Scientist: What are the two sequences we start from?

Colleague: The target is a DUF3168 domain-containing protein from Pseudoalteromonas, and the sequence may be one domain of it.

Target: MKNYMEANELLDRAKTFFSQYAPTERGFYVPHKLTKGQAKKIVVQPVELLPTKKLKHLDFIAVLIVNSTRDSVPEITPDEELIQLSESISQGVLNSKTTVNSAVSGAAINFEMTESVKFVPPESHDRCAKAIFTLKLTYS

The binder is a minibinder, a small helical protein.

Starting binder: SWEAFGKRLLQIASLLHKDDPEKARRFARELLDFLRRNRGKDAEEVRKDPEFRRIMRKYGFDDDDPVVDALLDLWAVWRPILLAAEAAARQ

The predicted pose of the binder on its target:
């Protein structure tokens, strides 16, 4: 007996969803850091899986990472960019509820943020500002 | 639009009844028709409606099934959008 949708496929669809905002990687092992020349990145990683109920849940986080040391050539600072993208992402998650065409809508009954966005300022060694999105995909 | 909402309901119904496309289509149609006729009711009013309860039970979902909560959350999101679209179309 087959499960038509698996949590791995759902996390890949989440990766595709977030790729519209920044280059996106998935997995436990992806560092929340940027490589040289990379302006921003999103990391999606699983947190909790409830696979044994009639409605199943994949809880995951998306971490948006923005280079805090970039030049002032664009007129927008890294924290302004982080906030602007965070608003766009939050709106995109809300819009996914009302479209048949999002990366997740064909496989998920629901896609939602379960907490407010958390901002993490850069530390002295880590010049990357971050926004953390806490999300849930509901599937059957 | 109501067409878009109907398509989303069919997507969800198909996920809930993966092995029975006919049942999924009937479920989506009955639920859409009910919600359209009862669009003046918010999610909590729909939850209490005996016809809604019969439709959900007919398709395998007891009153306290998490699927009921999921569908009512969807209605809460879609209802204001659909009502606003109807109001705009009447001008």
């Amino acid at each position: 007996m087959k499960n038509y949708m698996e949590a791995n496929e759902l996390l890949d669809r989440a990766k595709t969803f977030f790729s519209q905002y920044a280059p996106t990687e998935r997995g436990f092992y992806v560092p929340h850091k940027l490589t040289k020349g990379q302006a921003k990145k999103i990391v999606v990683q699983p947190v909790e899986l409830l696979p044994t109920k009639k409605l199943k849940h994949l809880d995951f986080i998306a971490v948006l990472i923005v280079n805090s040391t970039r030049d002032s050539v664009p007129e927008i600072t890294p924290d302004e960019e982080l906030i602007q993208l965070s608003e766009s992402i939050s709106q995109g998650v809300l819009n996914s509820k009302t479209t048949v065409n999002s990366a997740v809508s064909g496989a998920a009954i629901n896609f939602e943020m379960t907490e407010s966005v958390k901002f993490v300022p850069p530390e002295s060694h880590d010049r990357c500002a971050k926004a953390i999105f806490t999300l849930k995909l509901t599937y059957s | 639009s109501w067409e878009a909402f109907g398509k989303r309901l069919l997507q969800i119904a198909s996920l809930l009844h993966k092995d029975d496309p006919e049942k999924a289509r009937r479920f989506a149609r009955e639920l859409l028709d009910f919600l359209r006729r009862n669009r003046g009711k918010d999610a909590e009013e729909v939850r209490k409606d005996p016809e809604f309860r019969r439709i959900m039970r007919k398709y395998g979902f007891d009153d306290d099934d998490p699927v009921v909560d999921a569908l009512l959350d969807l209605w809460a999101v879609w209802r204001p959008i659909l009502l606003a679209a109807e109001a705009a179309a009447r001008q």

Scientist: Where on the target does the binder sit, and how do we know?

Colleague: All of this is computed, not measured: the structures are predicted, and the binding labels rest on how their interfaces score. In the model, two binder helices do most of the work. On helix 1, R8 and Q11 hydrogen-bond to the target's backbone around V100, S105, A108 and I109, while I12, L15 and L16 pack against the stretch from G106 to I109. On helix 5, P66 and V67 lie on target L55, and V77 and W78 reach target K97 and T98. In the loops, binder D65 forms a salt bridge with target K54, and K18 bonds to the backbone of target S140.

Scientist: Take L15F first, on helix 1. What does a phenylalanine do there?

Colleague: Predicted affinity falls sharply, so the starting design stays the best. L15 packs on target G106, A107, A108 and I109. With phenylalanine, the model no longer settles on a reliable placement at the interface. Both side chains are hydrophobic, so the likely problem is size: the larger ring may not fit where leucine does.

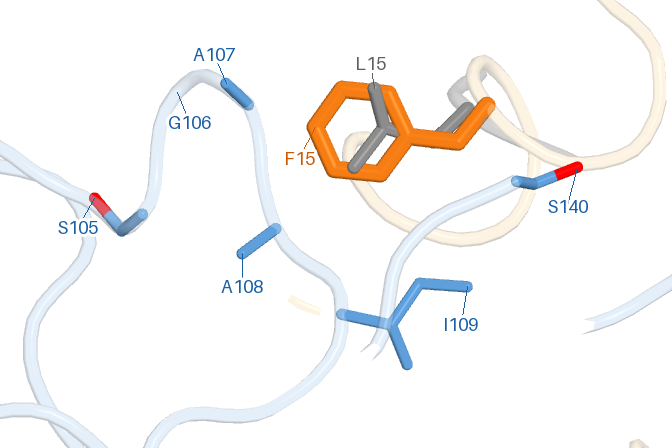
Close-up of L15F, old side chain in gray and new one in orange, with target residues S105, G106, A107, A108, I109 and S140 in blue. These views use one predicted model apiece and draw its polar contacts as dashes; the text counts only contacts that most of the models share.

Scientist: Next is P66E, at helix 5. How does that variant compare?

Colleague: The modelled interface improves, and P66E is carried forward. The proline only packs on target L55. The glutamate keeps that packing and adds a hydrogen bond to target H57. A plausible reason is charge and polarity: an acidic side chain can pair with the histidine and suits a neighbourhood that includes the target lysines K53 and K54.

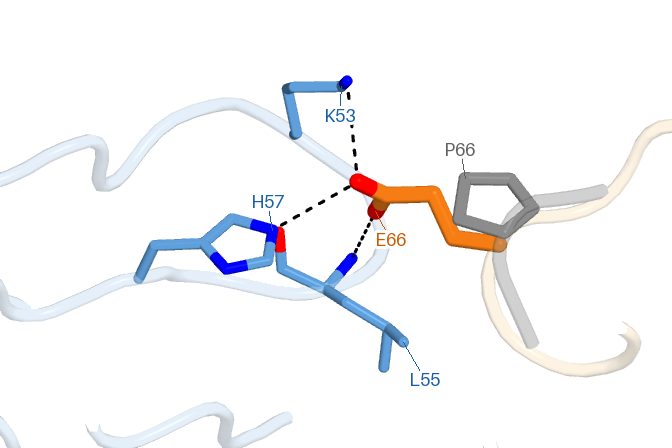
Close-up of P66E with target residues K53, L55 and H57.

Scientist: With E66 in place, what about K7Q on helix 1?

Colleague: Computed binding is essentially unchanged, so K7 stays. The lysine only grazes target V100, and the glutamine does the same. With so little contact at stake, losing the positive charge probably matters little here.

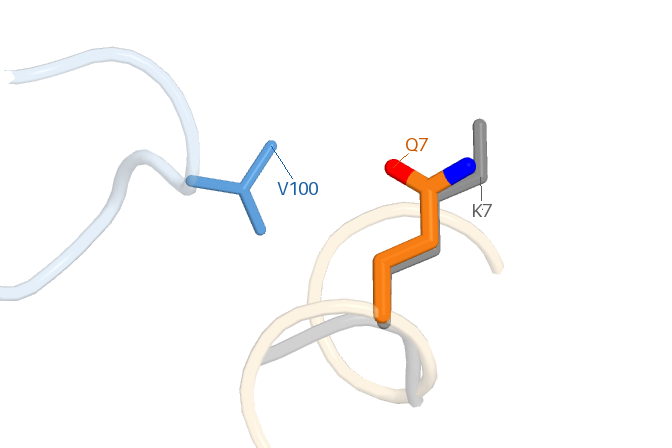
Close-up of K7Q with target residue V100.

Scientist: One turn further along the same helix is Q11. What does the Q11Y replacement do?

Colleague: It brings a large predicted loss, and Q11 is kept. In the best design so far, Q11 hydrogen-bonds to the backbone of target V100 and packs on V100, S105 and G106. The model gives no dependable position for the tyrosine, so those contacts can't be counted on. Tyrosine is polar too, which makes its bulk the likelier obstacle.

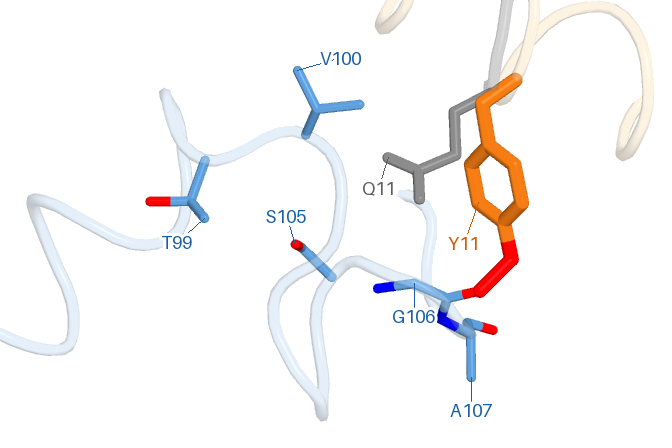
Close-up of Q11Y with target residues T99, V100, S105, G106 and A107.

Scientist: I12L, beside it, only rearranges a hydrophobic side chain. Does the model notice?

Colleague: It does: predicted affinity decreases, plainly though not drastically, and I12 stays. Both side chains pack on target I109, and in the variant the backbone of binder L15 even gains a hydrogen bond to target S140. The listed contacts therefore don't explain the drop. Isoleucine and leucine differ in shape, which may matter in a close fit, but that is only a guess.

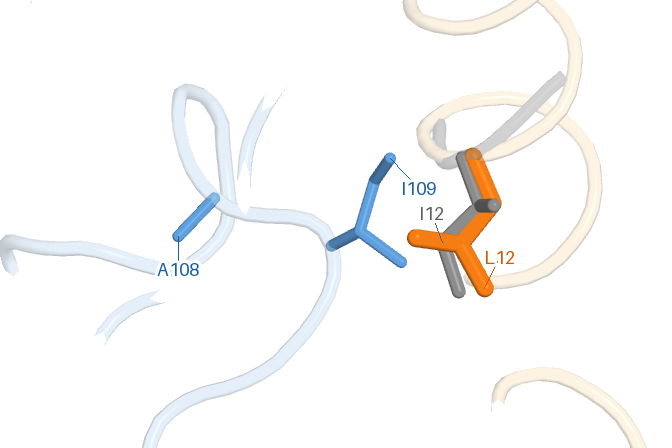
Close-up of I12L with target residues A108 and I109.

Scientist: What about K18R, in the loop after helix 1? That swaps one positive side chain for another.

Colleague: The predictions rate the two about equal, so the lysine remains. K18 forms a salt bridge with target E6 and hydrogen-bonds to the backbone of target S140. R18 keeps the bond to S140 but loses the salt bridge. Since the loss costs nothing visible, the E6 contact probably contributes little in this model.

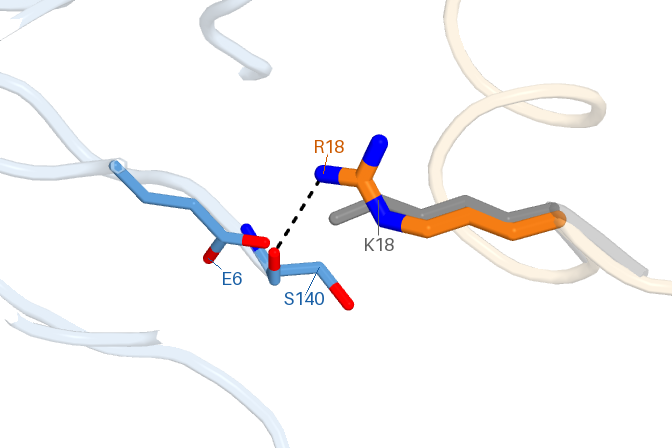
Close-up of K18R with target residues E6 and S140.

Scientist: And F61Y, in the loop just before helix 5?

Colleague: The modelled interface neither gains nor suffers noticeably, and F61 is retained. The phenylalanine makes only slight contact with target K54, whereas the tyrosine packs against it more fully. That extra contact brings no predicted benefit. Both residues are aromatic and similar in size, so a small effect is unsurprising.

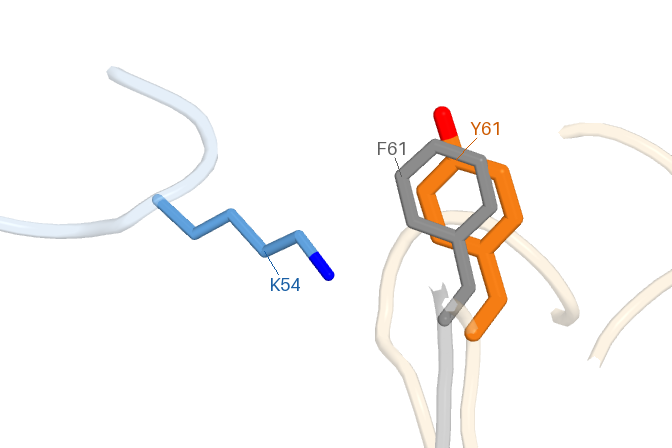
Close-up of F61Y with target residue K54.

Scientist: Back on helix 1, how does Q11F fare?

Colleague: Computed binding goes down a long way, so Q11 holds its place. Phenylalanine can't make the side-chain hydrogen bond that Q11 makes to the backbone of target V100, and the model doesn't place the ring with any certainty. Tyrosine, which has a polar group, does just as badly here, so the shared feature, a bulky aromatic ring, is the more likely cause.

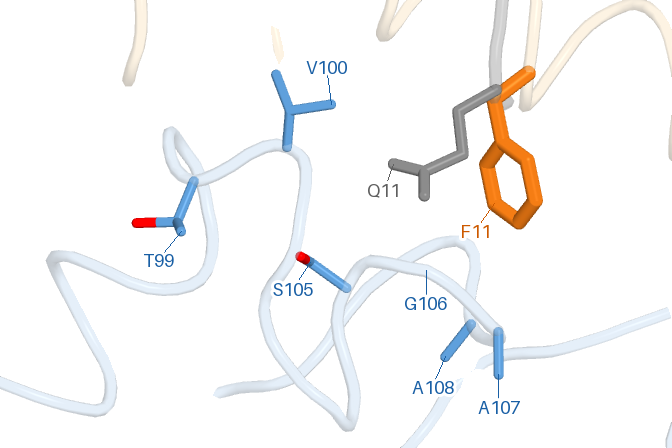
Close-up of Q11F with target residues T99, V100, S105, G106, A107 and A108.

Scientist: L15N puts a smaller, polar side chain on helix 1. What happens?

Colleague: The variant shows a large predicted loss, and L15 remains. The asparagine does find partners: it hydrogen-bonds to the backbone of target A107 and S140 and still packs on I109. What disappears is the leucine's packing on target G106, A107 and A108. The inference is that this spot wants a hydrophobic side chain, and that new hydrogen bonds don't make up for the lost packing.

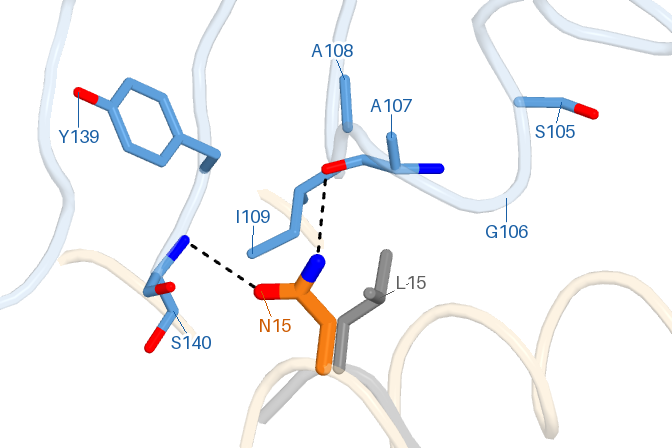
Close-up of L15N with target residues S105, G106, A107, A108, I109, Y139 and S140.

Scientist: Then E66R, which reverses the charge at the start of helix 5?

Colleague: Predicted affinity drops steeply, and E66 stays. The arginine still packs on target L55 but loses the hydrogen bond to target H57. Elsewhere, binder Q11 picks up a hydrogen bond to the backbone of target S105, which doesn't rescue the design. Charge is the likely reason, since a positive side chain near target lysines K53 and K54 should be repelled.

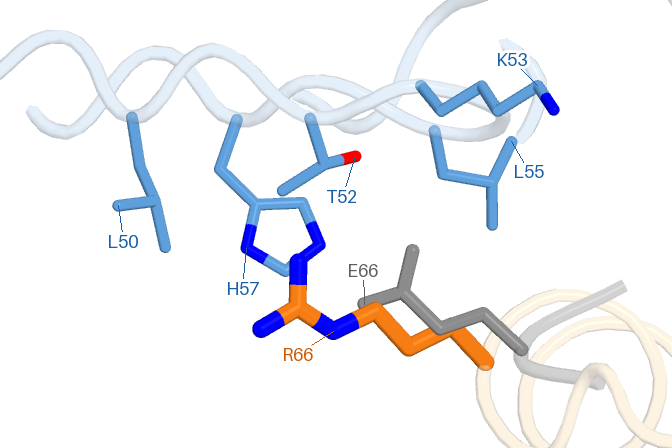
Close-up of E66R, in the design carrying P66E, with target residues L50, T52, K53, L55 and H57.

Scientist: R8 is near the start of helix 1. What does R8Y do?

Colleague: It weakens the modelled interface severely, so R8 is kept. The arginine packs on target V100 and S105 and hydrogen-bonds to the backbone of S105, A108 and I109. The tyrosine shifts toward other residues: it bonds to the backbone of target S96 and packs on K97, T99, V100 and S105. Binder Q11 is disturbed as well, trading its bond to the V100 backbone for one to N101 and losing its packing on S105. The tyrosine touches plenty of the target, so the likely loss is arginine's ability to make several polar bonds at once.

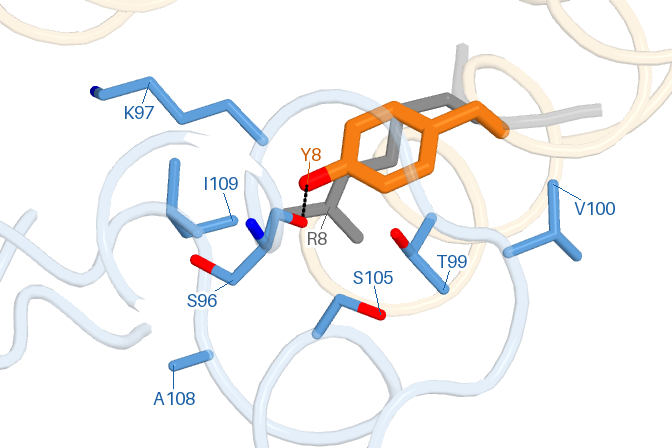
Close-up of R8Y with target residues S96, K97, T99, V100, S105, A108 and I109.

Scientist: Q11E is nearly the same size as the original. Is it tolerated?

Colleague: Not fully: there is a clear predicted loss, though a smaller one than with the aromatic residues, and Q11 stays. The glutamate still packs on target V100, but its hydrogen bond moves from the V100 backbone to that of N101, and its packing on S105 and G106 is gone. Binder L15 also loses its contact with G106. As size barely changes, the added negative charge is the probable cause.

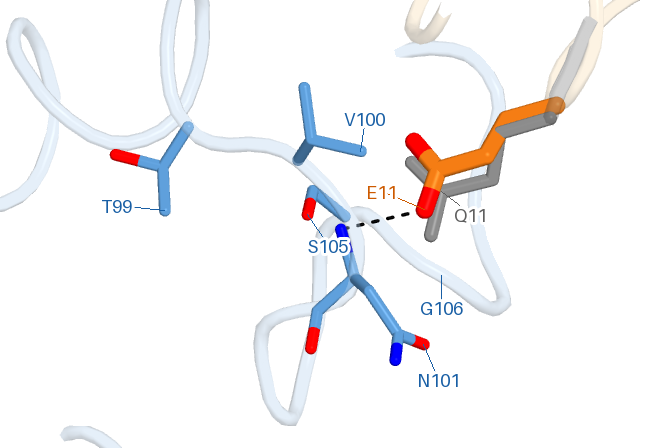
Close-up of Q11E with target residues T99, V100, N101, S105 and G106.

Scientist: What of I12R, a long charged side chain in place of isoleucine?

Colleague: Computed binding falls heavily, and I12 is retained. The isoleucine packs on target I109, while the arginine has no trustworthy placement in the model. A charged group is a poor partner for a hydrophobic residue like I109, which is the simplest reading of the result.

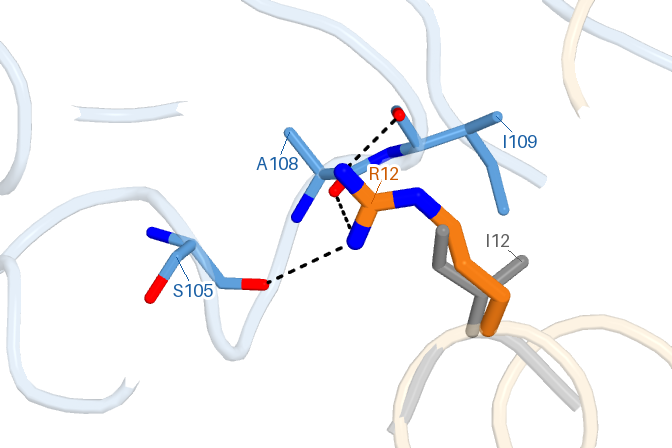
Close-up of I12R with target residues S105, A108 and I109.

Scientist: And R8W, an even larger aromatic at position 8?

Colleague: Another large predicted loss, so the arginine stays. R8's hydrogen bonds to the backbone of target S105, A108 and I109 can't be replaced in kind by tryptophan, and the model is unsure where the new side chain goes. As with tyrosine, the likely explanation is that an aromatic ring can't supply arginine's set of polar bonds.

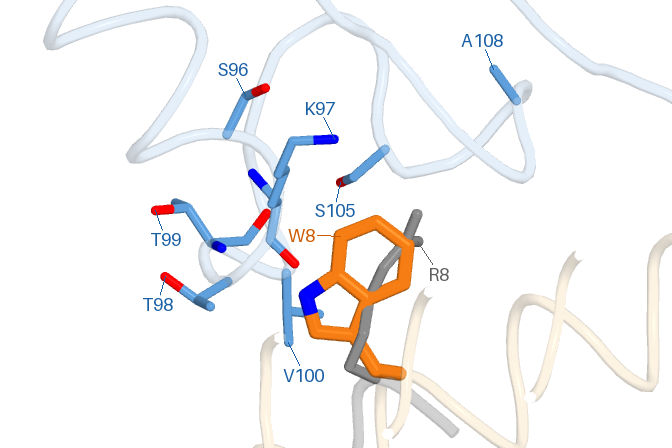
Close-up of R8W with target residues S96, K97, T98, T99, V100, S105 and A108.

Scientist: A70Q is on helix 5, one turn after E66. What does the longer side chain do?

Colleague: Predicted affinity rises, and A70Q joins P66E in the best design so far. The alanine has only marginal contact with target L55 and I109. The glutamine packs on target I109 and N110 and hydrogen-bonds to N110. The probable reason is that a longer, polar side chain reaches a polar neighbour that alanine is too short to engage.

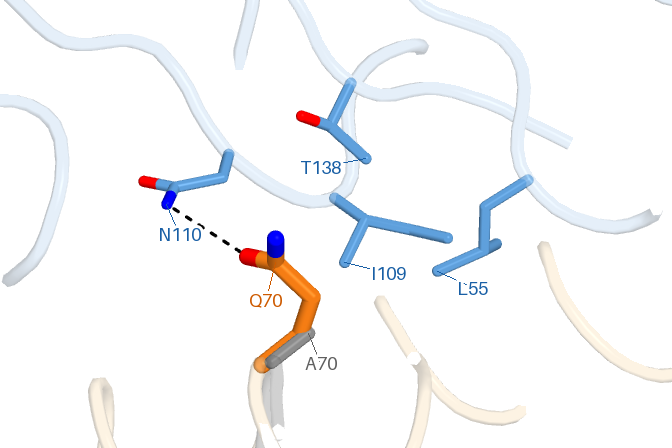
Close-up of A70Q with target residues L55, I109, N110 and T138.

Scientist: Now that Q70 is there, does E66R behave differently?

Colleague: No, the modelled interface again deteriorates badly, and E66 is kept. This time the arginine makes more contacts, packing on target K53 and L55 and hydrogen-bonding to the backbone of L55, but the bond to target H57 is still missing. More contact without a better prediction fits the charge argument: the arginine now lies directly against a lysine.

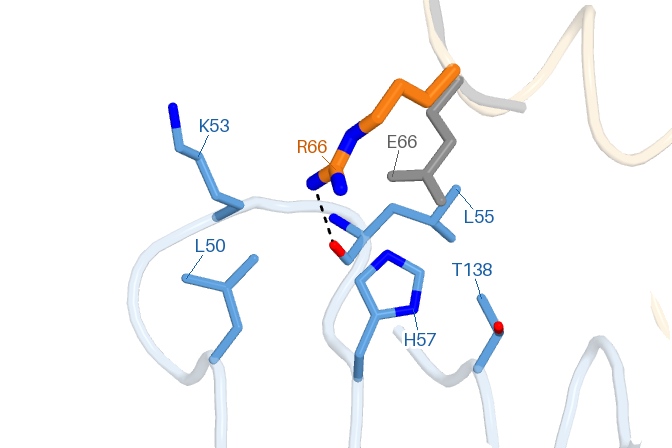
Close-up of E66R, in the design carrying P66E and A70Q, with target residues L50, K53, L55, H57 and T138.

Scientist: And K7Q in this newer background?

Colleague: Still no meaningful change in predicted affinity, so K7 remains. Lysine and glutamine alike just brush target V100. The position seems to be too marginal for its charge to count.

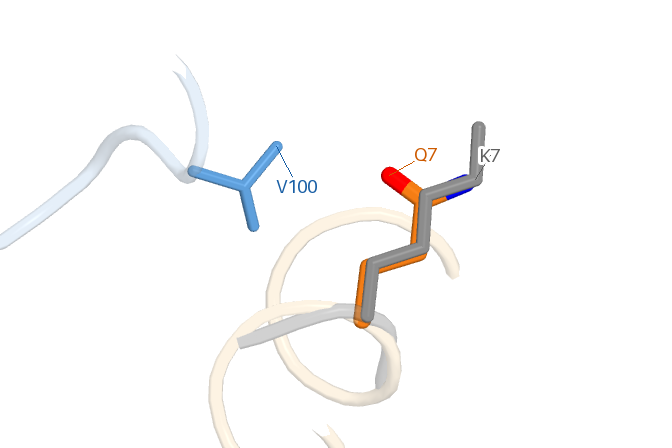
Close-up of K7Q, in the design carrying P66E and A70Q, with target residue V100.

Scientist: F52W is on helix 4, away from the two main helices. Does it matter?

Colleague: Computed binding stays about level, and F52 is kept. Neither aromatic side chain holds any lasting contact with the target. Binder Q11 loses its packing on target G106 in this variant, with no visible penalty. A swap between two large hydrophobic residues away from the interface would be expected to have little effect.

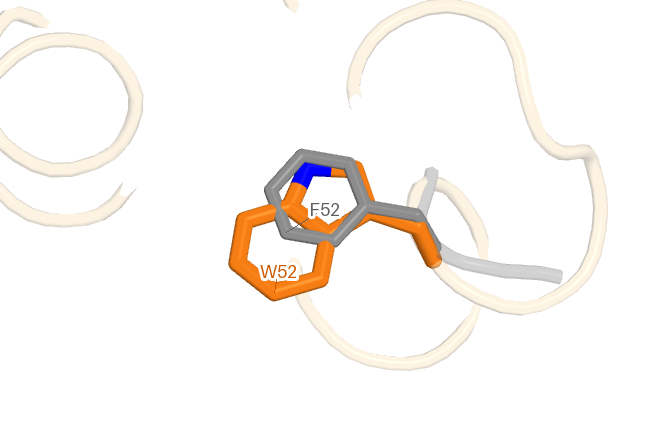
Close-up of F52W, with no target residue near enough to be drawn.

Scientist: So which design comes out best overall?

Colleague: The one carrying P66E and A70Q, with everything else as in the starting binder. Against that start, it shows a large predicted gain, and its modelled interface is confident.

Final binder: SWEAFGKRLLQIASLLHKDDPEKARRFARELLDFLRRNRGKDAEEVRKDPEFRRIMRKYGFDDDDEVVDQLLDLWAVWRPILLAAEAAARQ

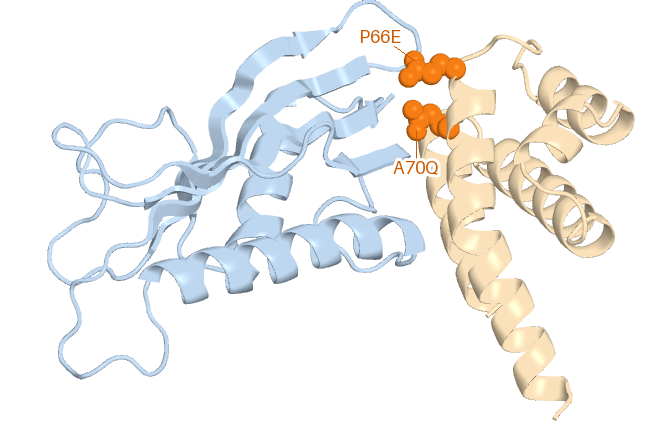
The whole final complex, target in pale blue and binder in pale orange, with the side chains that differ from the start shown as orange spheres.

Scientist: What does this target want from a binder, then?

Colleague: On helix 1, the predictions favor keeping a polar anchor beside a hydrophobic patch. Position 8 favors arginine, which bonds to the backbone of target S105, A108 and I109; both aromatics tried there do much worse. Position 11 favors a neutral, polar glutamine against target V100, and bulky rings cost more there than a negative charge does. Position 15 wants a hydrophobic side chain no larger than leucine, since both phenylalanine and asparagine are heavily penalized. Position 12 favors isoleucine against target I109: leucine is worse for reasons the contacts don't show, and arginine is much worse.

Scientist: And on helix 5?

Colleague: Position 66 favors a negative side chain that can bond to target H57 near the lysines. Proline is weaker in the predictions, and arginine fails in both backgrounds. Position 70 favors glutamine over alanine, with a bond to target N110, though no other side chain was tried there.

Scientist: Where is there freedom, and what remains open?

Colleague: Positions 7, 18, 52 and 61 tolerate the single replacement tried at each, so they look like poor places to seek a large gain, at least with similar swaps. Binder L16, D65, V67, V77 and W78 also touch the target, but no variant tests them, so their importance is only suggested by the model. The broader caution is that added contacts are not enough: R8Y, L15N and E66R all gain some and are still predicted to bind far worse. The predictions favor matching size, charge and polarity to each spot, and whether the final design really binds is unknown.